Engineer: The target is erythroid membrane-associated protein-like from Chinchilla lanigera, possibly a single domain of it: MEELERITKELEYRKRFIKQCLKAARGFAEDIVLDEDTAHPQLLVSEGGKHVECLSEERAVPESPGRFTFLRAVLGRNSFSSGSHYWEVDVGGSERWAVGLCSESVDRKTYFVNIHPGNGFWSINRTSHNYRALYLHCHNFSVVAPPSVVGIYLQYEQGLISFYDVKQLTVLHTFTGKFSGPLRPCFLTGFCTPGHYPGLFIRPVPPPQALVLPRAT

The starting design is a 68-residue minibinder: MKKYTIKELIEILKDEFKELAKEFGVSYDQILDDLLWVYSVGKPGDNEFYADEVLKDFTKVLDQWYNN

This is the structural model for those sequences.
């Protein structure tokens, strides 16, 4: 009886704490728009830069210095060198994905680019039923249920990039580090068998309840 | 030399992937998840691969991920 009560109170406190963290993070909501000129030729950007999916064939695309040619990735146009920034990604229709941030300077052209903070990537991924924070060495994490919406919160000066399961009110992972230079949102999605999946969708994030100023009275 | 899809290579190289699981101390299912991740997002845009190259290149990735 006492042990069950203690566990229940702790779970309620944790959920309440995360709900407040998300409320605060949503105060820094960003309008993320995908930069089609960075997209690997198999990635189709659509919906005004809010959706990306992986096609079975490469598209005919213009050459671009910033385009990924091997890693099936695309970046947001947004670039962050300071401050706090938050966005949400609908991942519920995709079996294999990664989301996060990368340095502006990451290699776009090299075969077998390792995805980890040492190479300028701070991201989490899903494969089949596994979830990882992408480090040089494997770092699996557990989820209470498959995330459908991932919240991503950059606190640049604090050196923090936090990943939330928005629906379950849990922290998926937090990277700590010391950032230098511009960081851009990054999105990876690969082809899937037996076919295609809906890909990744950048959700609109309503701000937390804003103070409504009275009309001039 | 013949190229194969990753689905075909899972069957062709099944014993080799089981040996990699044993070598790196992870489950066979984990090896398959790693394979699908590497060849879904990290490899050049080709959808077919040479078996010997996959085995060599993937073993190098696993060595980096699981050994220090």
């Amino acid at each position: 009886m006492e042990e069950l009560e203690r566990i229940t109170k702790e779970l309620e406190y944790r959920k309440r704490f995360i709900k407040q963290c998300l409320k605060a993070a949503r105060g820094f909501a960003e309008d993320i728009v995908l930069d089609e000129d960075t997209a690997h030729p198999q990635l189709l950007v659509s919906e005004g830069g809010k959706h990306v999916e992986c096609l079975s064939e490469e598209r005919a695309v213009p050459e671009s210095p910033g385009r990924f040619t091997f890693l099936r990735a695309v970046l947001g146009r947004n670039s962050f060198s300071s401050g706090s920034h938050y966005w949400e990604v609908d991942v519920g229709g995709s079996e294999r994905w990664a989301v996060g941030l990368c340095s502006e300077s990451v290699d776009r052209k090299t075969y077998f680019v390792n995805i980890h903070p040492g190479n300028g990537f701070w991201s989490i991924n899903r494969t089949s039923h596994n979830y990882r924070a992408l480090y040089l060495h494997c770092h699996n994490f557990s989820v209470v249920a498959p995330p459908s919406v991932v919240g991503i919160y950059l606190q640049y000066e604090q050196g923090l990039i936090s990943f939330y399961d928005v629906k379950q009110l849990t922290v998926l992972h937090t990277f700590t580090g010391k950032f230098s230079g511009p960081l851009r949102p990054c999105f990876l999605t690969g082809f899937c068998t037996p076919g295609h999946y809906p890909g990744l969708f950048i959700r609109p994030v309503p701000p937390p309840q804003a103070l409504v100023l009275p009309r001039a009275t | 030399m013949k190229k194969y899809t990753i689905k075909e290579l899972i069957e062709i190289l099944k014993d080799e992937f089981k040996e990699l699981a044993k070598e790196f101390g992870v489950s066979y299912d984990q090896i398959l998840d790693d394979l699908l991740w590497v060849y879904s997002v990290g490899k050049p845009g080709d959808n077919e691969f040479y078996a010997d190259e996959v085995l060599k290149d993937f073993t190098k990735v696993l060595d980096q991920w699981y050994n220090n």

How does it sit?

Analyst: All structures and outcomes here are computed, not measured. The binder's second helix lays W37 against target W97, A98, N125 and T127, while its D34 forms a salt bridge with target R132. The following loop hydrogen-bonds to target R72, and the third helix runs from target F112 to H137 and C138. Each mutant is compared with the reference, the best design so far.

Engineer: What do the binder swaps Q30K+D33S+V61I do?

Analyst: Predicted affinity is far lower. Originally, binder Q30 grazes target N130 and R132, D33 hydrogen-bonds to target S128, and V61 meets target F112. Lysine near an arginine could be repelled, but the mutant cannot be placed reliably, so the cause is open.

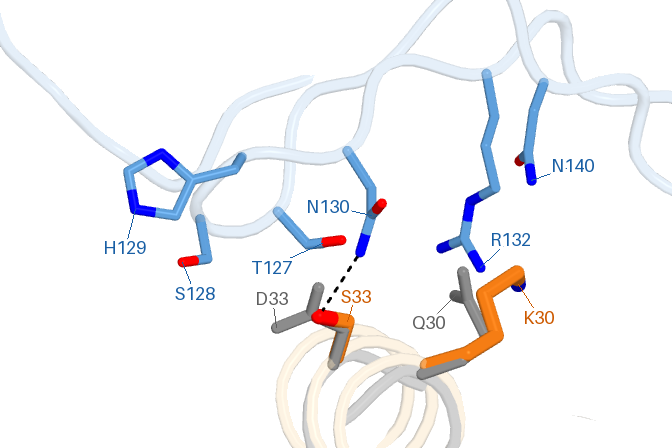
D33S and Q30K near target S128, N130 and R132, with old side chains gray, new ones orange and target residues blue. In every panel, a dashed line is a polar contact in that particular model; the description keeps to bonds found in a majority of the models.

Engineer: And D33P+Y66H?

Analyst: The modelled interface deteriorates sharply, leaving no dependable pose. The replaced residues hydrogen-bond to target S128 and R132, respectively. Proline may also distort the second helix, though either swap could be responsible.

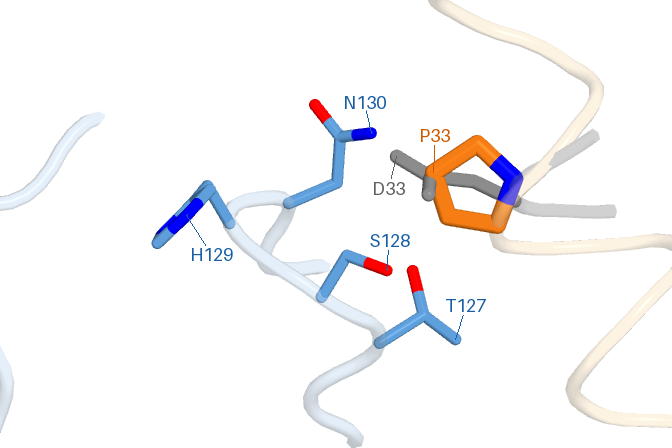
D33P, overlaid on the earlier pose, beside target T127 and S128.

Engineer: How about V41H+F49M+D57W?

Analyst: Predicted affinity is lower. In the reference, binder V41 bonds backbone to backbone with target R72, F49 has no steady partner, and D57 lies against target F112. The mutant's placement is too uncertain to explain the loss.

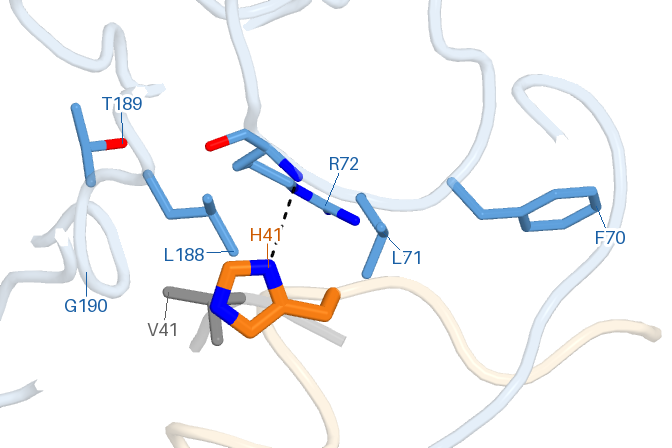
V41H among target F70, L71, R72 and L188.

Engineer: What about Y39F+V41H?

Analyst: The modelled interface deteriorates, and the pose is unresolved. Binder Y39 originally just brushes target R72, F112 and F191. Sharing V41H with the previous mutant makes histidine a suspect, but neither mutant isolates it.

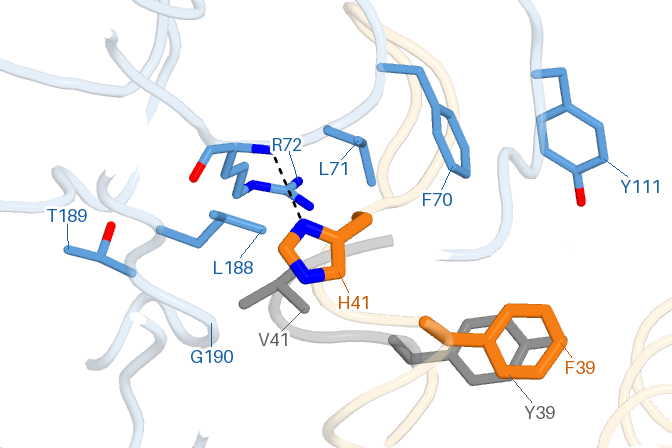
V41H and Y39F near target F70, R72 and Y111.

Engineer: And Y39F+S40G+D57W?

Analyst: Predicted affinity is higher, and this becomes the reference. Binder F39 now rests on target F112, and W57 covers target F112 and V113. G40 gives up serine's backbone bond to target R72. The pose shifts, bringing binder F49 onto target F112 as binder V38 leaves it. Surrounding that ring with aromatic side chains plausibly helps, although the swaps share the credit.

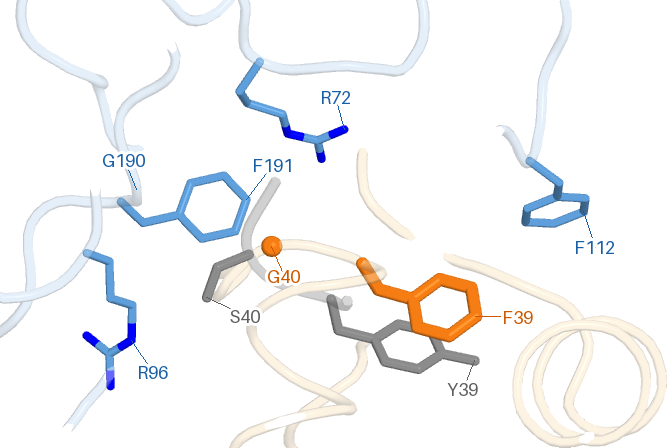
S40G and Y39F with target R72, F112 and F191.

Engineer: What does V41H do alone?

Analyst: It makes predicted affinity much lower, with no trustworthy pose. In this reference, binder V41 sits against target F191, a nonpolar contact that the larger, more polar histidine may not suit in this loop arrangement.

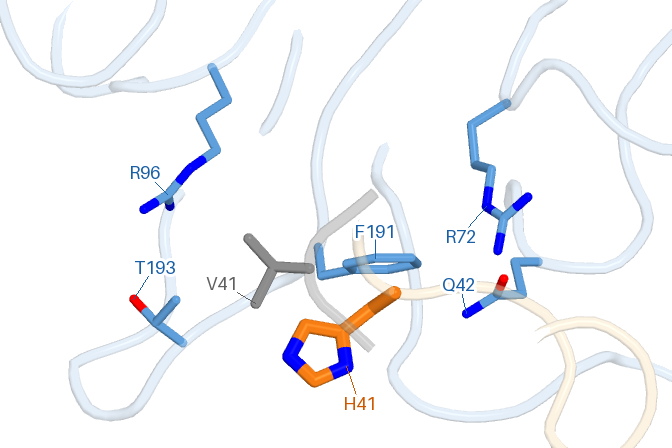
V41H, overlaid on the earlier pose, near target R72, R96 and F191.

Engineer: And Y66I alone?

Analyst: The modelled interface deteriorates severely. Binder Y66 hydrogen-bonds to target R132, which an isoleucine side chain cannot do. That suggests the tyrosine matters, though the mutant's own contacts are uncertain.

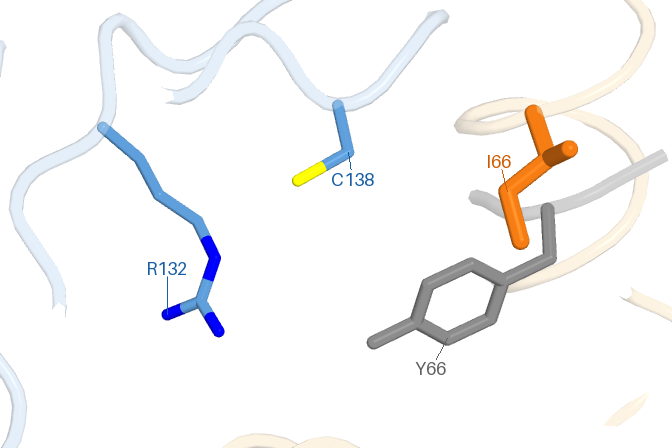
Y66I beside target R132 and C138.

Engineer: What happens with K43N?

Analyst: The modelled interface improves, and the swap is kept. Lysine leans on target S56, whereas asparagine hydrogen-bonds to the backbone of target L55 and contacts F191. Binder V41 gains target T189 and G190, and binder D46 no longer sits near the like-charged target E58. The short amide seems to let the whole loop settle.

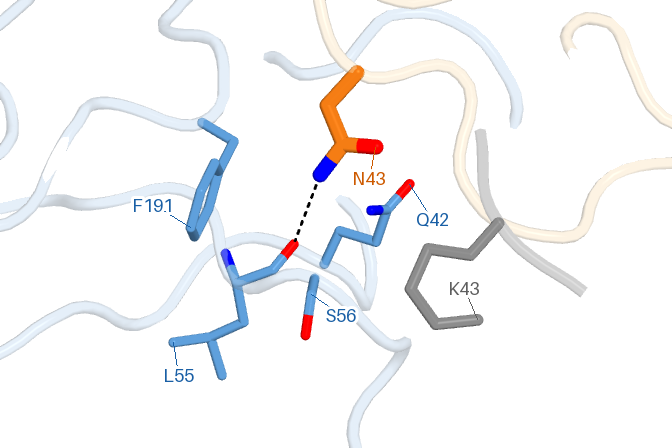
K43N, with the old binder overlaid on the new pose, near target L55, S56 and F191.

Engineer: How does V41H+F49M fare from there?

Analyst: Predicted affinity is far lower. Binder H41 makes a backbone bond with target G190 but lacks valine's contacts with target R96, L188 and T189. Binder F49 nestles among target F70, Y111 and F112, while methionine finds no stable contact. Losing that aromatic cluster may be costly, but histidine could contribute too.

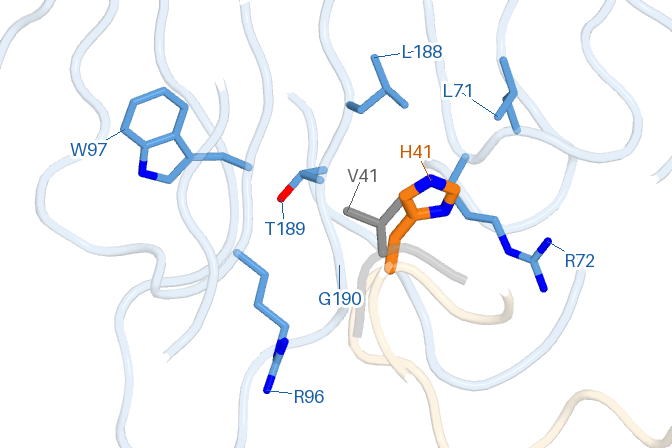
V41H with target L71, R72, L188 and G190.

Engineer: And Q30E+G42S+W57D?

Analyst: There is a large deterioration in the modelled interface. Binder E30 keeps the hydrogen bond to target N130, and S42 makes only glancing contacts. D57 retains target F112 but loses tryptophan's reach to V113 and N114. The pose shifts, breaking binder D33's bonds to target T127 and S128 and binder D34's salt bridge. Reduced nonpolar coverage is one possible cause.

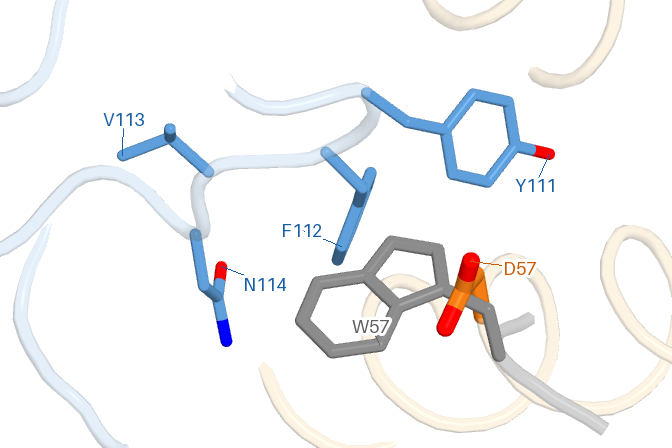
W57D against target F112, V113 and N114.

Engineer: What about Q30N+L36K+V38I?

Analyst: Predicted affinity is essentially unchanged, so the reference stays. Binder residue 30 trades target N130 for S128 and R96, while K36 and I38 make little or no contact. In a shifted pose, binder D33 loses its hydrogen bonds and D34 bridges to target R96 instead of R132. Gains and losses appear to cancel.

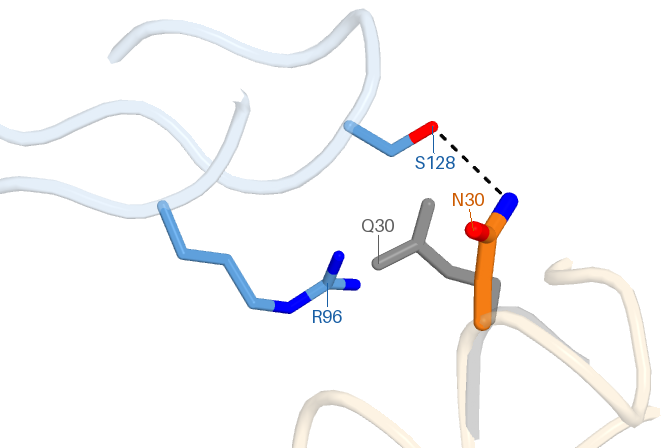
Q30N, with the old binder overlaid on the new pose, near target R96 and S128.

Engineer: And V41H+D46P+N68H?

Analyst: Predicted affinity is higher, and all three swaps carry forward. Binder H41 keeps valine's contacts with target R72 and L188 and exchanges the rest for F70 and L71. Binder P46 skims target Q42 and S56, where aspartate has no steady partner, and H68 sits more firmly on target H137 than asparagine does. Proline may shape the loop to accommodate histidine, whose value appears to depend on its neighbors.

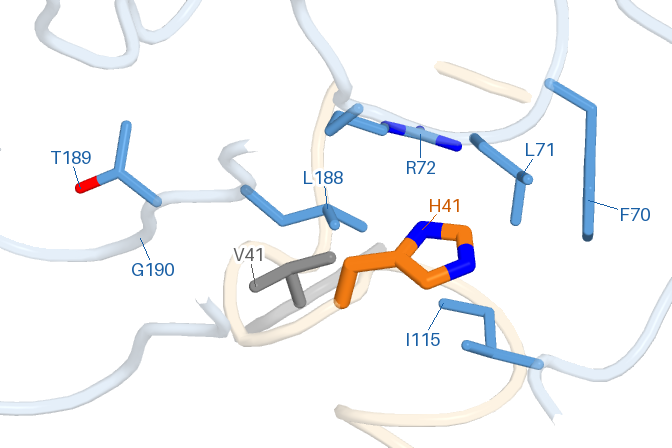
V41H beside target F70, L71, R72 and L188.

Engineer: What does G42F+Y66M+H68Y do?

Analyst: The modelled interface deteriorates greatly, and no clear pose emerges. Phenylalanine may crowd the loop where glycine lies near target G190 and F191. Methionine lacks the hydroxyl that tyrosine offers target R132, and H68Y alters a partner of target H137. Their effects cannot be separated.

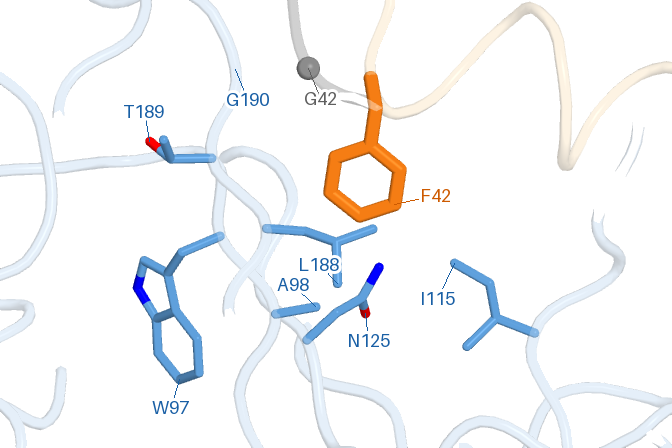
G42F among target W97, A98, N125 and L188.

Engineer: How about P46Q+W57M?

Analyst: Much lower predicted affinity results. Binder Q46 reaches target E58, but M57 holds only target F112, losing V113. The binder loop also loses contacts with target F70, C54 and R72, despite new bonds elsewhere. Both tryptophan's breadth and proline's rigidity may be missed.

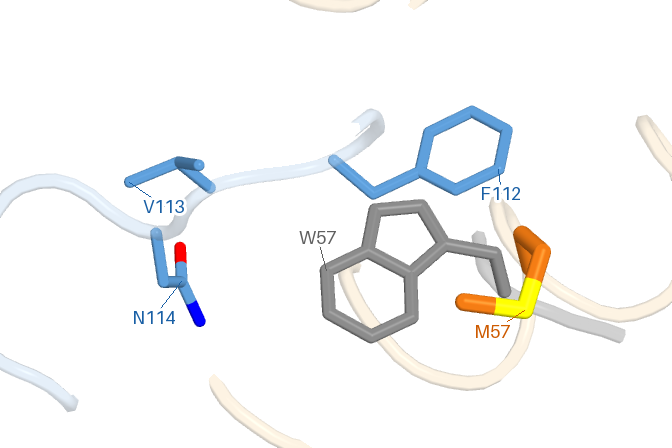
W57M beside target F112, V113 and N114.

Engineer: And D29Y+F39L?

Analyst: The modelled interface improves, making this the reference. Binder residue 29 only grazes target H129, before and after. L39 keeps target F112, adds F70, and bonds through its backbone to target R72. Binder G42 and N43 gain bonds to the backbone of target F191. The smaller leucine may let the loop seat more closely, though it is not isolated from D29Y.

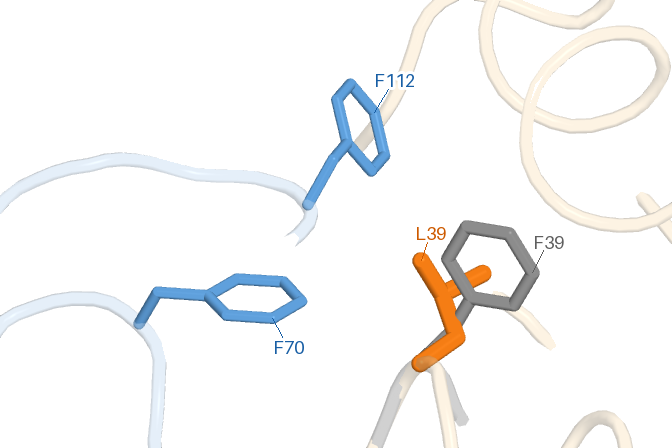
F39L with target F70 and F112.

Engineer: What happens with E53R?

Analyst: Predicted affinity drops steeply. Binder E53 lies against target F112, which arginine hardly reaches, and binder D33 moves from target H129 toward R96. The lost packing or the reversed charge may be responsible, but the contacts don't fully explain so large a loss.

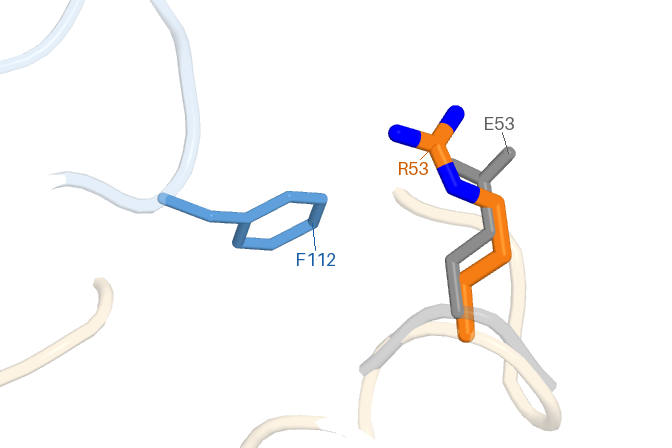
E53R next to target F112.

Engineer: And Y29F+G40R+G42A?

Analyst: The modelled interface deteriorates badly, with no reliable placement. In the reference, binder Y29 is peripheral, G40 lies near target R72, and G42 shares a backbone bond with target F191. Arginine could bring crowding and repulsion, and alanine could restrict a turn that glycine allows.

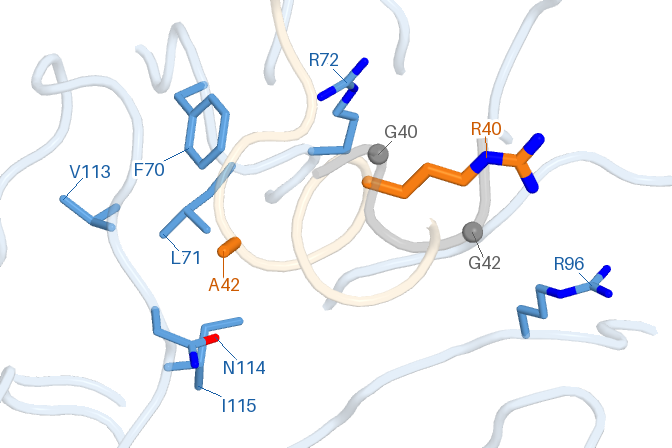
G42A and G40R, overlaid on the earlier pose, near target F70, R72 and R96.

Engineer: What about D34E+N43Q+N47Q?

Analyst: Predicted affinity is far lower, and the pose is uncertain. In the reference, binder D34 pairs with target R132, N43 bonds to the backbone of target F191, and N47 bonds to target E58 and R72. Each swap keeps the functional group but adds a methylene, suggesting that length matters in at least one place.

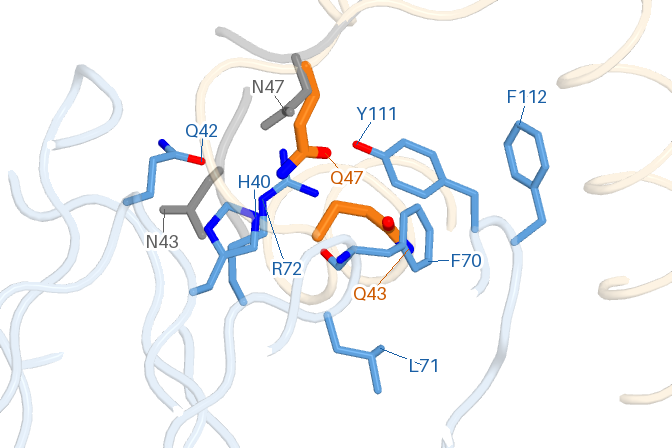
N43Q and N47Q, overlaid on the earlier pose, near target Q42, F70 and R72.

Engineer: Which design comes out best overall?

Analyst: The one carrying D29Y+Y39L+S40G+V41H+K43N+D46P+D57W+N68H. Its interface is confidently modelled, and its predicted affinity is far higher than the starting design's.

Its sequence is: MKKYTIKELIEILKDEFKELAKEFGVSYYQILDDLLWVLGHGNPGPNEFYADEVLKWFTKVLDQWYNH

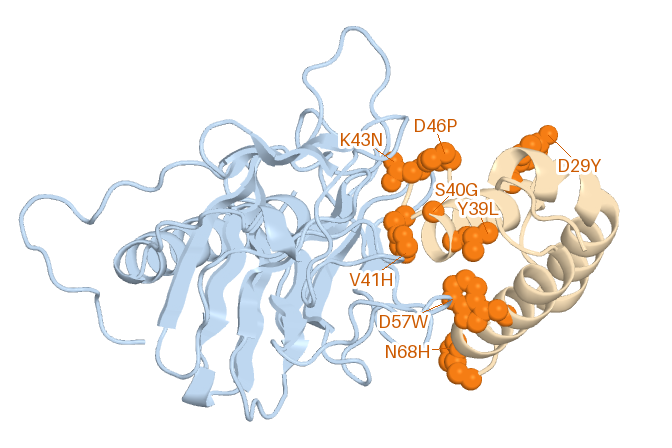
The whole final complex, with the target pale blue, the binder pale orange and side chains that differ from the start as orange spheres.

Engineer: So what does this target want from a binder?

Analyst: The predictions favor nonpolar coverage of target F70, Y111, F112 and V113, supplied by leucine at binder position 39, phenylalanine at 49 and tryptophan at 57, with E53 alongside. Binder W37, never varied, fills a second patch around target W97 and N125.

They also favor polar groups of suitable reach: binder D34 and Y66 at target R132, and binder D33 along target T127 to H129. In the binder loop, the preferred combination has glycines at 40 and 42, short amides at 43 and 47, and proline at 46, with histidine at 41 favored only alongside D46P+N68H.

Single swaps argue against isoleucine at 66, arginine at 53 and a return to lysine at 43. More tentatively, since those swaps come in groups, the predictions disfavor replacing D33 or F49, shrinking W57, enlarging the glycines, or lengthening the short polar side chains.